A binder for this site on the acyl-ACP thioesterase from Clostridium had to cover aromatic and aliphatic side chains on strands and loops while accommodating the lysines, arginines and glutamates around them. The problem was to bury nonpolar surface without stranding a charge.

Target sequence: MVSKIPVVTSREYNIHYYEVDIQKRVLITSIMNYLGDMAMYQSETLGVGIDYLKENKMAWVLYKWDITIKSYPLLNETIKVETFAHSFKKFYADRKYDIFDGKGNIIGHADSIWILINTDTRRPIRVTKELYEVYGIEDSPNALKNIENILSINEVDNEKSFQVRYSDIDTNMHVNNVKYAAWAIETIPEDIILNKELKNIKVTYIKETKYGEIIKVSTQVIKEVDKTICRHRIVNEEGVELTLLESIWV

Starting binder, a 69-residue minibinder: MKPVKDLSEEEIQEYLEIFKKIPVGQFVYKMQKEWKAAGQFDHDEFQDWIDDLFDKLNPLYDKWLKENQ

Computed backbone of the complex, before any changes:
Amino acid sequence: MVSKIPVVTSREYNIHYYEVDIQKRVLITSIMNYLGDMAMYQSETLGVGIDYLKENKMAWVLYKWDITIKSYPLLNETIKVETFAHSFKKFYADRKYDIFDGKGNIIGHADSIWILINTDTRRPIRVTKELYEVYGIEDSPNALKNIENILSINEVDNEKSFQVRYSDIDTNMHVNNVKYAAWAIETIPEDIILNKELKNIKVTYIKETKYGEIIKVSTQVIKEVDKTICRHRIVNEEGVELTLLESIWV
Amino acid sequence: MKPVKDLSEEEIQEYLEIFKKIPVGQFVYKMQKEWKAAGQFDHDEFQDWIDDLFDKLNPLYDKWLKENQ
């Protein structure tokens, strides 16, 4: 029996001046925007994008990221992002991404976990056979990628509050998922930001945030021999966990 | 944690009350924490368990919505 190979979609991105840091390296938040754009782009190209989801009262809720970057491209460089749906498990999907520089060298990879919901009830619904077929995952029992939960913070080294702004809200009236990483990074000590590279970031999205809310980011910095770990807990004014993040810097 | 098929009506109602109150991501996160706190760490077993729980809770949630509108 011949195994089905998932549909792979690729796209190039030129790195713009508003997408880089003071050292002209692409921001991790810009990379996260490219990855989200790629997921949307593939779904649109396959005919299961925004209009299809609306017609069927469905939405994908992003639950987790795991992103690894080996090398950060510079301003005006071109990268290629490839993506494919790796596994569906009843109510869940995982999506894989590969990132290449202009010479074809792999410079990063990522995994994302999504939950399919009904937009009226906001409860989980089963991934349909049509979605399996469209993404090229018919009857394949790939296990859902395991992205580990982020460990609890036991000491707070830095803490900041942010008000959710109009520009933080996406087209579905919720905070753009990338903004949580941007807020977390603002709490990381400057010497780490300026002198180290973020090599891995994990995110777990627990609860959505609305316009006008105030959120608080608490950060623990854990220095080890070969790496620095930054761990973040984001809560609303009531102390309810919204998002957890962990990054590794070298 | 017990297989979903072995849960009592009272236990199912307790899960349903939580399920009614919080978004799906928060629910999954909470359940996975409880799974691990019970000394269970196999990811594939958790995924089967949470899927079975959704299958159990979804029709009860739909019934509750209909009755409360």
């Amino acid at each position: 029996m011949v195994s089905k190979i998932p549909v792979v979609t690729s796209r190039e991105y030129n790195i713009h001046y508003y997408e880089v840091d003071i050292q002209k390296r692409v921001l991790i938040t810009s990379i996260m925007n490219y990855l989200g754009d790629m997921a949307m782009y593939q779904s649109e190209t396959l005919g299961v994008g925004i209009d299809y989801l609306k017609e069927n009262k469905m939405a994908w809720v992003l639950y987790k990221w795991d992103i690894t970057i080996k090398s950060y491209p510079l301003l005006n460089e071109t990268i290629k992002v490839e993506t494919f749906a790796h596994s569906f498990k009843k109510f869940y999907a995982d999506r894989k991404y590969d990132i290449f520089d202009g010479k074809g060298n792999i410079i990063g990879h990522a995994d994302s976990i999504w939950i399919l919901i009904n937009t009226d009830t906001r409860r989980p619904i089963r991934v349909t056979k049509e979605l399996y077929e469209v993404y090229g995952i018919e009857d394949s029992p790939n296990a859902l990628k395991n992205i580990e939960n982020i460990l609890s913070i036991n000491e707070v080294d830095n803490e900041k509050s942010f008000q959710v702004r109009y520009s933080d809200i996406d087209t579905n009236m919720h905070v753009n998922n990338v903004k949580y990483a941007a807020w977390a990074i603002e709490t990381i000590p400057e010497d780490i930001i300026l002198n180290k590279e973020l090599k891995n970031i994990k995110v777990t999205y627990i609860k959505e945030t609305k316009y006008g809310e105030i959120i608080k980011v608490s950060t623990q910095v854990i220095k080890e021999v070969d790496k620095t770990i930054c761990r973040h807990r984001i809560v609303n004014e009531e102390g309810v966990e919204l998002t957890l993040l962990e990054s590794i810097w070298v | 944690m017990k297989p979903v098929k072995d849960l009592s009506e009272e236990e199912i109602q307790e899960y349903l009350e939580i399920f009614k109150k919080i978004p799906v991501g928060q629910f999954v996160y909470k359940m996975q924490k409880e799974w691990k706190a019970a000394g269970q760490f196999d990811h594939d077993e958790f995924q089967d368990w949470i899927d079975d729980l959704f299958d159990k809770l979804n029709p009860l949630y739909d019934k509750w919505l209909k009755e409360n509108q």

All structures and binding effects described here were computed, and none was measured. In the starting model, the binder's second helix lay against target Y63 and I206, and its third ran along target K89, K90, F91 and Y92. Each mutant carried one binder mutation and was compared with the parent, the best design up to that point.

## Mutant 1: Y61W

Y61W left computed binding about where it was. Binder Y61, in the third helix, rested against target R123, and tryptophan did the same. Either ring can lie along an arginine side chain, so the larger one apparently added little. A new contact between binder V24 and target V61 brought no clear benefit, and the starting design remained the parent.

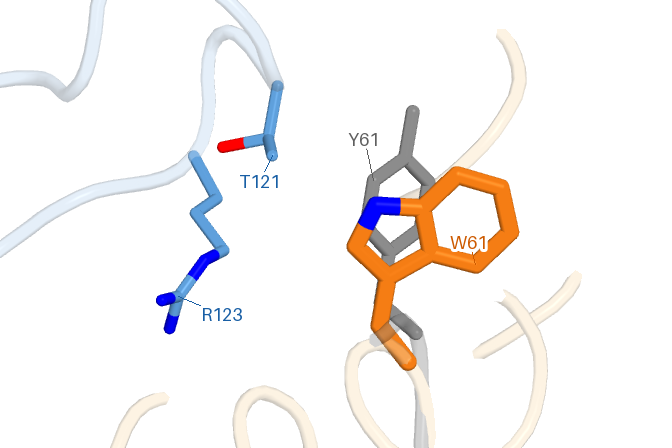
Y61W near target T121 and R123, with the old side chain in gray, the new one in orange and target residues in blue. These views use one predicted model apiece and draw its polar contacts as dashes; the text counts only contacts that most of the models share.

## Mutant 2: H43F

With H43F, the modelled interaction got stronger. The histidine, in the third helix, had packed against target N146; phenylalanine kept that contact and also reached target L144. A larger, less polar ring probably made a better partner for the leucine. This mutant became the parent.

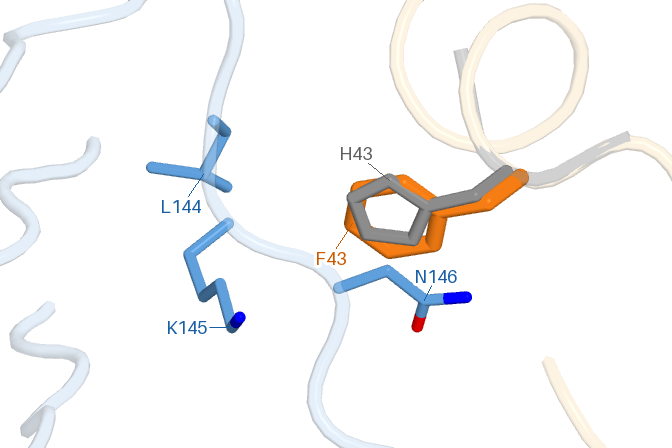
H43F beside target L144, K145 and N146.

## Mutant 3: D51Y

Computed binding fell sharply with D51Y. Binder D51, in the third helix, had formed a salt bridge with target K89 while lying against K90 and F91. Tyrosine kept the latter two contacts and added packing and a hydrogen bond to target R126, but gave up the salt bridge.

Elsewhere, binder Y29 lost its hydrogen bond to target Y63, binder F54 left target Y92, and target K90 traded a salt bridge with binder D55 for one with D48. The new contacts evidently could not repay the lost charge pair and the disturbed fit. D51 was retained.

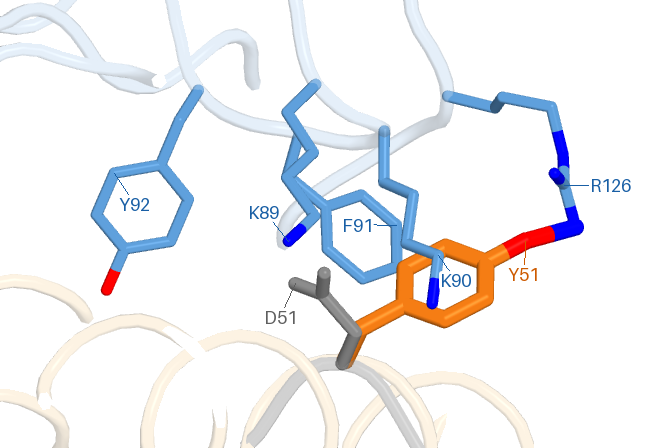
D51Y among target K89, K90, F91, Y92 and R126.

## Mutant 4: L65R

L65R made no appreciable difference to the modelled interaction. Near the end of the third helix, leucine and arginine each touched target T121, and the added charge found no salt bridge. The aliphatic stem of arginine may have stood in for leucine. The parent was unchanged.

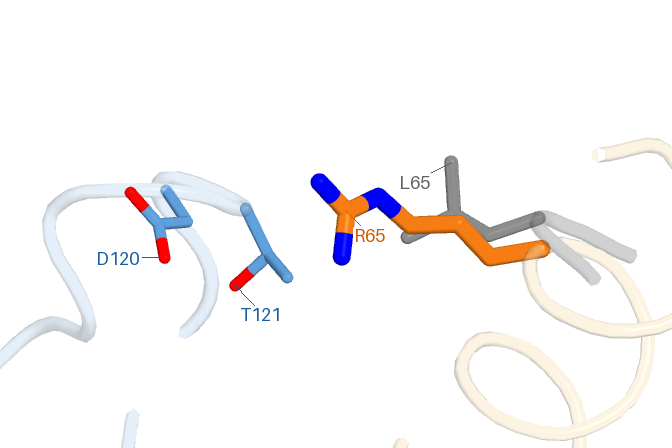
L65R next to target D120 and T121.

## Mutant 5: F54M

The modelled interaction became much weaker with F54M. Binder F54, in the third helix, sat against target F91, Y92 and P124. Methionine reached all three, yet binder V24 lost contact with target I117, and binder I50 with target Y92. A flat, rigid ring probably filled the space among these cyclic side chains, and supported the surrounding packing, better than a flexible chain could. F54 was kept.

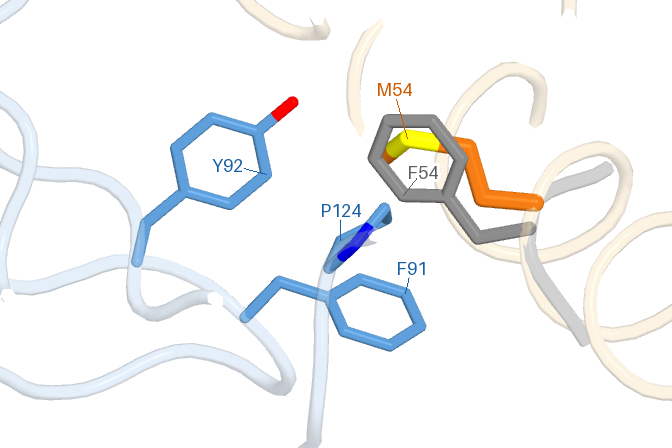
F54M against target F91, Y92 and P124.

## Mutant 6: F43A

F43A sent computed binding steeply down. Alanine still touched target N146 but was too short to reach L144. Of the three residues seen at binder position 43, only phenylalanine contacted that leucine, and it fared best, suggesting that the position needed both reach and a nonpolar surface. F43 stayed in the parent.

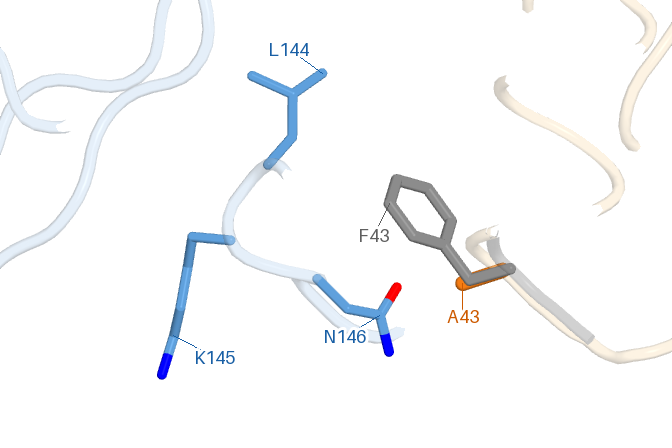
F43A beside target L144, K145 and N146.

## Mutant 7: D51P

D51P greatly weakened the modelled interaction. Proline remained against target K90 and F91 but could not pair with K89. The contact of binder F54 with target Y92 and the salt bridge from binder D55 to target K90 also disappeared. As with tyrosine, the missing carboxylate was a likely cause. Proline also lacks the amide hydrogen needed within a helix and may have strained the backbone. The mutation was discarded.

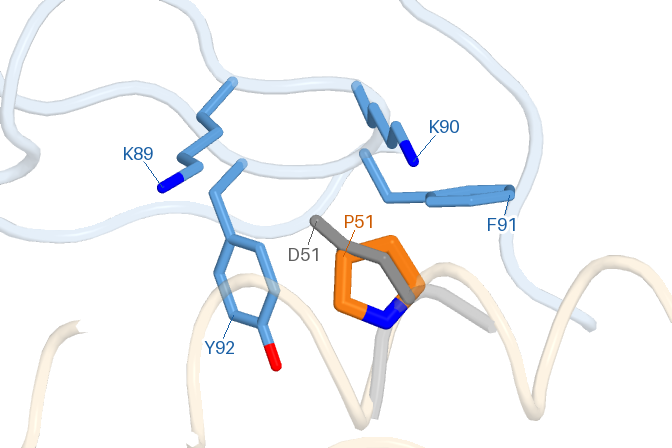
D51P near target K89, K90, F91 and Y92.

## Mutant 8: Q47E

Computed binding went down with Q47E. Both glutamine and glutamate, in the third helix, packed against target K89, Y92 and L144, and the only change elsewhere was an added contact between binder Y29 and target N149. The contacts alone did not explain the decline. Glutamate made no salt bridge with K89, so it may have paid the cost of partly burying a charge for no return. Q47 was retained.

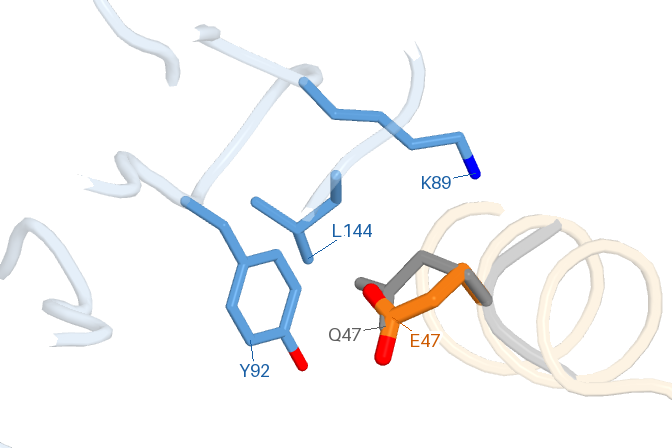
Q47E with target K89, Y92 and L144.

## Mutant 9: Q32F

Q32F gave a weaker modelled interaction. The glutamine, in the second helix, had only grazed target Y63, K64 and N149, whereas phenylalanine packed against N149. That firmer contact did not account for the result, although a nonpolar ring may have been poorly suited to the neighbouring amide and lysine. The parent kept its glutamine.

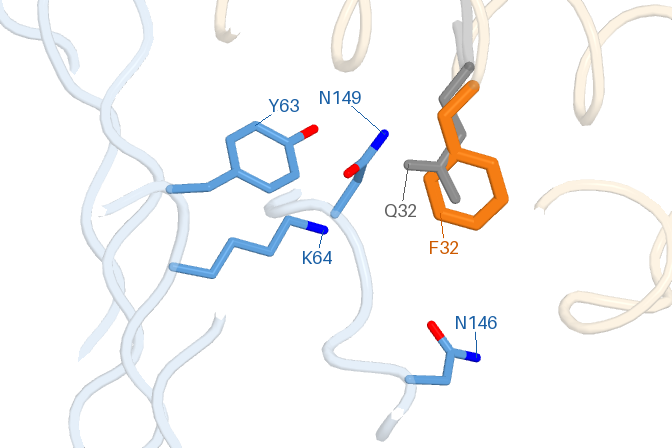
Q32F near target Y63, K64, N146 and N149.

## Mutant 10: F19I

F19I lowered computed binding. In the first helix, F19 had covered target R123 and P124, with a hydrogen bond from its backbone to R123. Isoleucine kept only the packing on R123. Binder V24 and F54 also lost their contacts with target I117 and Y92, respectively, while binder Y29 gained one with target N149. The shorter, branched side chain seemed unable to span both arginine and proline, which may have loosened nearby packing. F19 was kept.

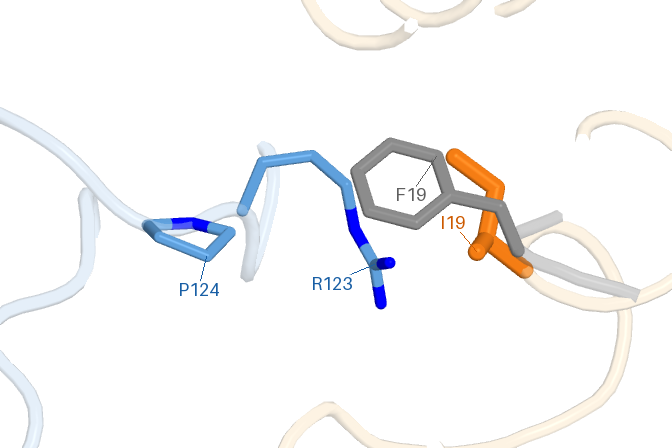
F19I against target R123 and P124.

## Mutant 11: Y29R

The modelled interaction was far weaker after Y29R. Binder Y29, in the second helix, had packed against target Y63, I206 and L244, and its backbone had hydrogen-bonded to Y63. Arginine retained I206 and L244 and formed a salt bridge with target E241, but lost both interactions with Y63. Binder V24 also parted from target I117, and binder I50 from target Y92. An aromatic ring on this largely nonpolar patch appeared to be worth more than the new charge pair, and the mutation was dropped.

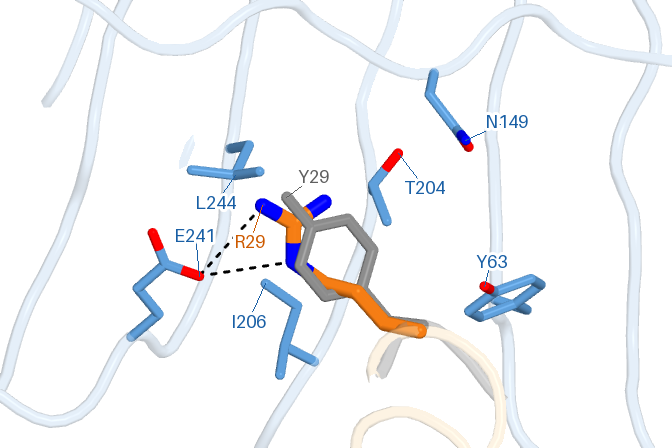
Y29R among target Y63, I206, E241 and L244.

## Mutant 12: S8T

Computed binding held roughly steady with S8T. Neither serine nor threonine, in a binder loop, made lasting contact with the target. The salt bridge between binder D55 and target K90 disappeared without evident cost, so its loss probably did not explain the earlier declines at position 51. The parent stayed as it was.

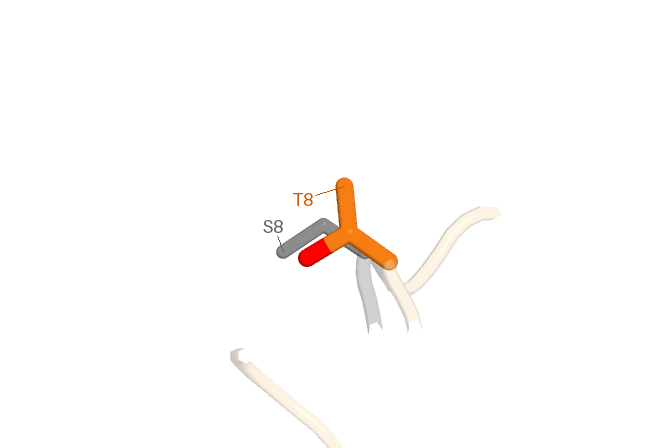
S8T, with no target residue close enough to be drawn.

## Mutant 13: D51W

D51W produced a large drop in computed binding. Tryptophan lay against target K90, F91 and R126, but the salt bridge to K89 was gone. Binder Q47 also lost contact with target K89, and binder I50 and F54 both left target Y92.

All three replacements of D51 thus removed the K89 salt bridge and the packing of binder F54 on target Y92. The aspartate may have helped to seat the third helix, although no mutant separated charge from shape. It was again retained.

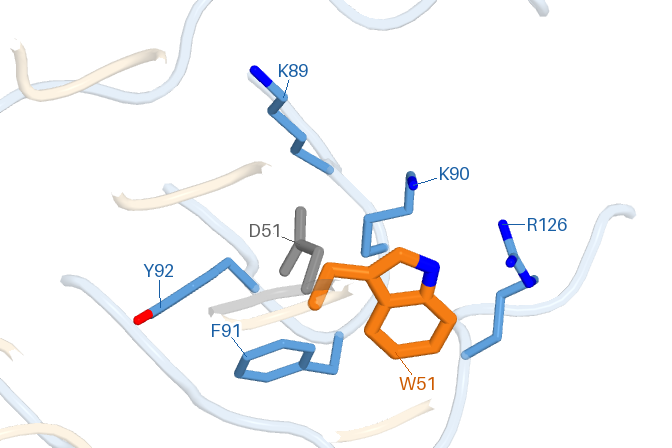
D51W among target K89, K90, F91, Y92 and R126.

## Mutant 14: G25S

Computed binding went up with G25S. The glycine, early in the second helix, had been only in marginal contact with target Y63, Y205 and I206. Serine packed against Y63 and I206 with no new hydrogen bond to the target, so it probably acted by filling a small gap. Replacing glycine may also have steadied the helix. This mutant became the parent.

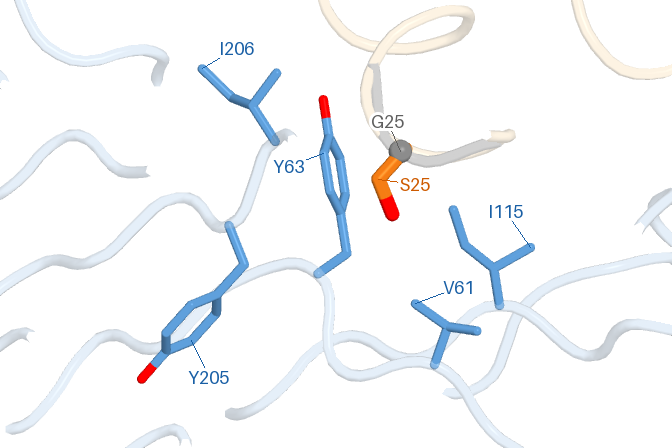
G25S near target V61, Y63, I115, Y205 and I206.

## Mutant 15: K36E

K36E left the modelled interaction essentially unchanged. Binder K36, in the second helix, had formed a salt bridge with target E148; glutamate instead hydrogen-bonded to target N149. Tolerance of a charge reversal suggested that the salt bridge contributed little, or that the new bond offset its loss. K36 was retained.

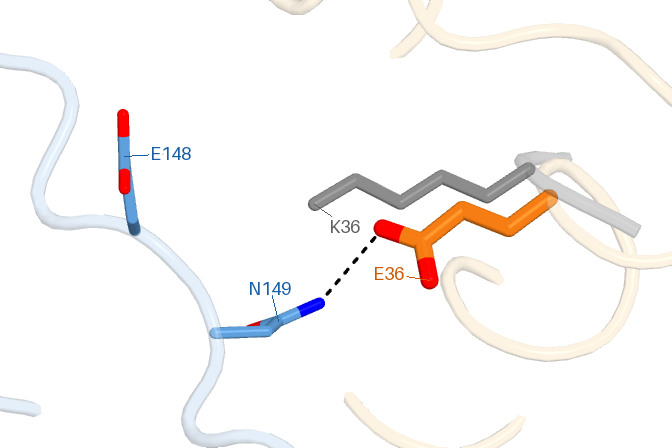
K36E beside target E148 and N149.

## The final design

The best design was mutant 14, which carried G25S+H43F. Its predicted binding was much stronger than that of the starting design, and its interface was modelled with confidence.

Final sequence: MKPVKDLSEEEIQEYLEIFKKIPVSQFVYKMQKEWKAAGQFDFDEFQDWIDDLFDKLNPLYDKWLKENQ

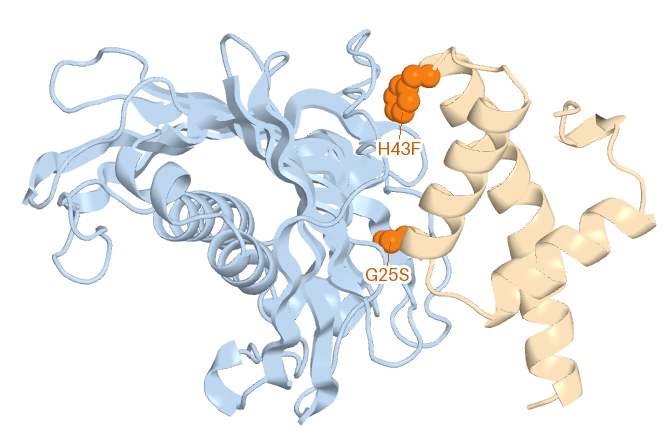
The final complex, with the target in pale blue, the binder in pale orange and the side chains that differ from the start as orange spheres.

The predictions favored a binder with aromatic rings at four positions: F19 over target R123 and P124, Y29 against target Y63, I206 and L244, F43 reaching target L144, and F54 among target F91, Y92 and P124. They also favored serine over glycine at position 25, against target Y63 and I206, and an aspartate at 51 to pair with target K89. Neutral glutamine was preferred to glutamate at 47 and to phenylalanine at 32, while binder positions 8, 36, 61 and 65 each tolerated the one change tried.

On this computed evidence, the changes to avoid were replacing the four rings with non-aromatic side chains, placing a bulky ring or proline at 51, and adding an unpaired charge beside target Y92 and L144. A new salt bridge or hydrogen bond did not raise predicted binding when it came at the expense of established packing.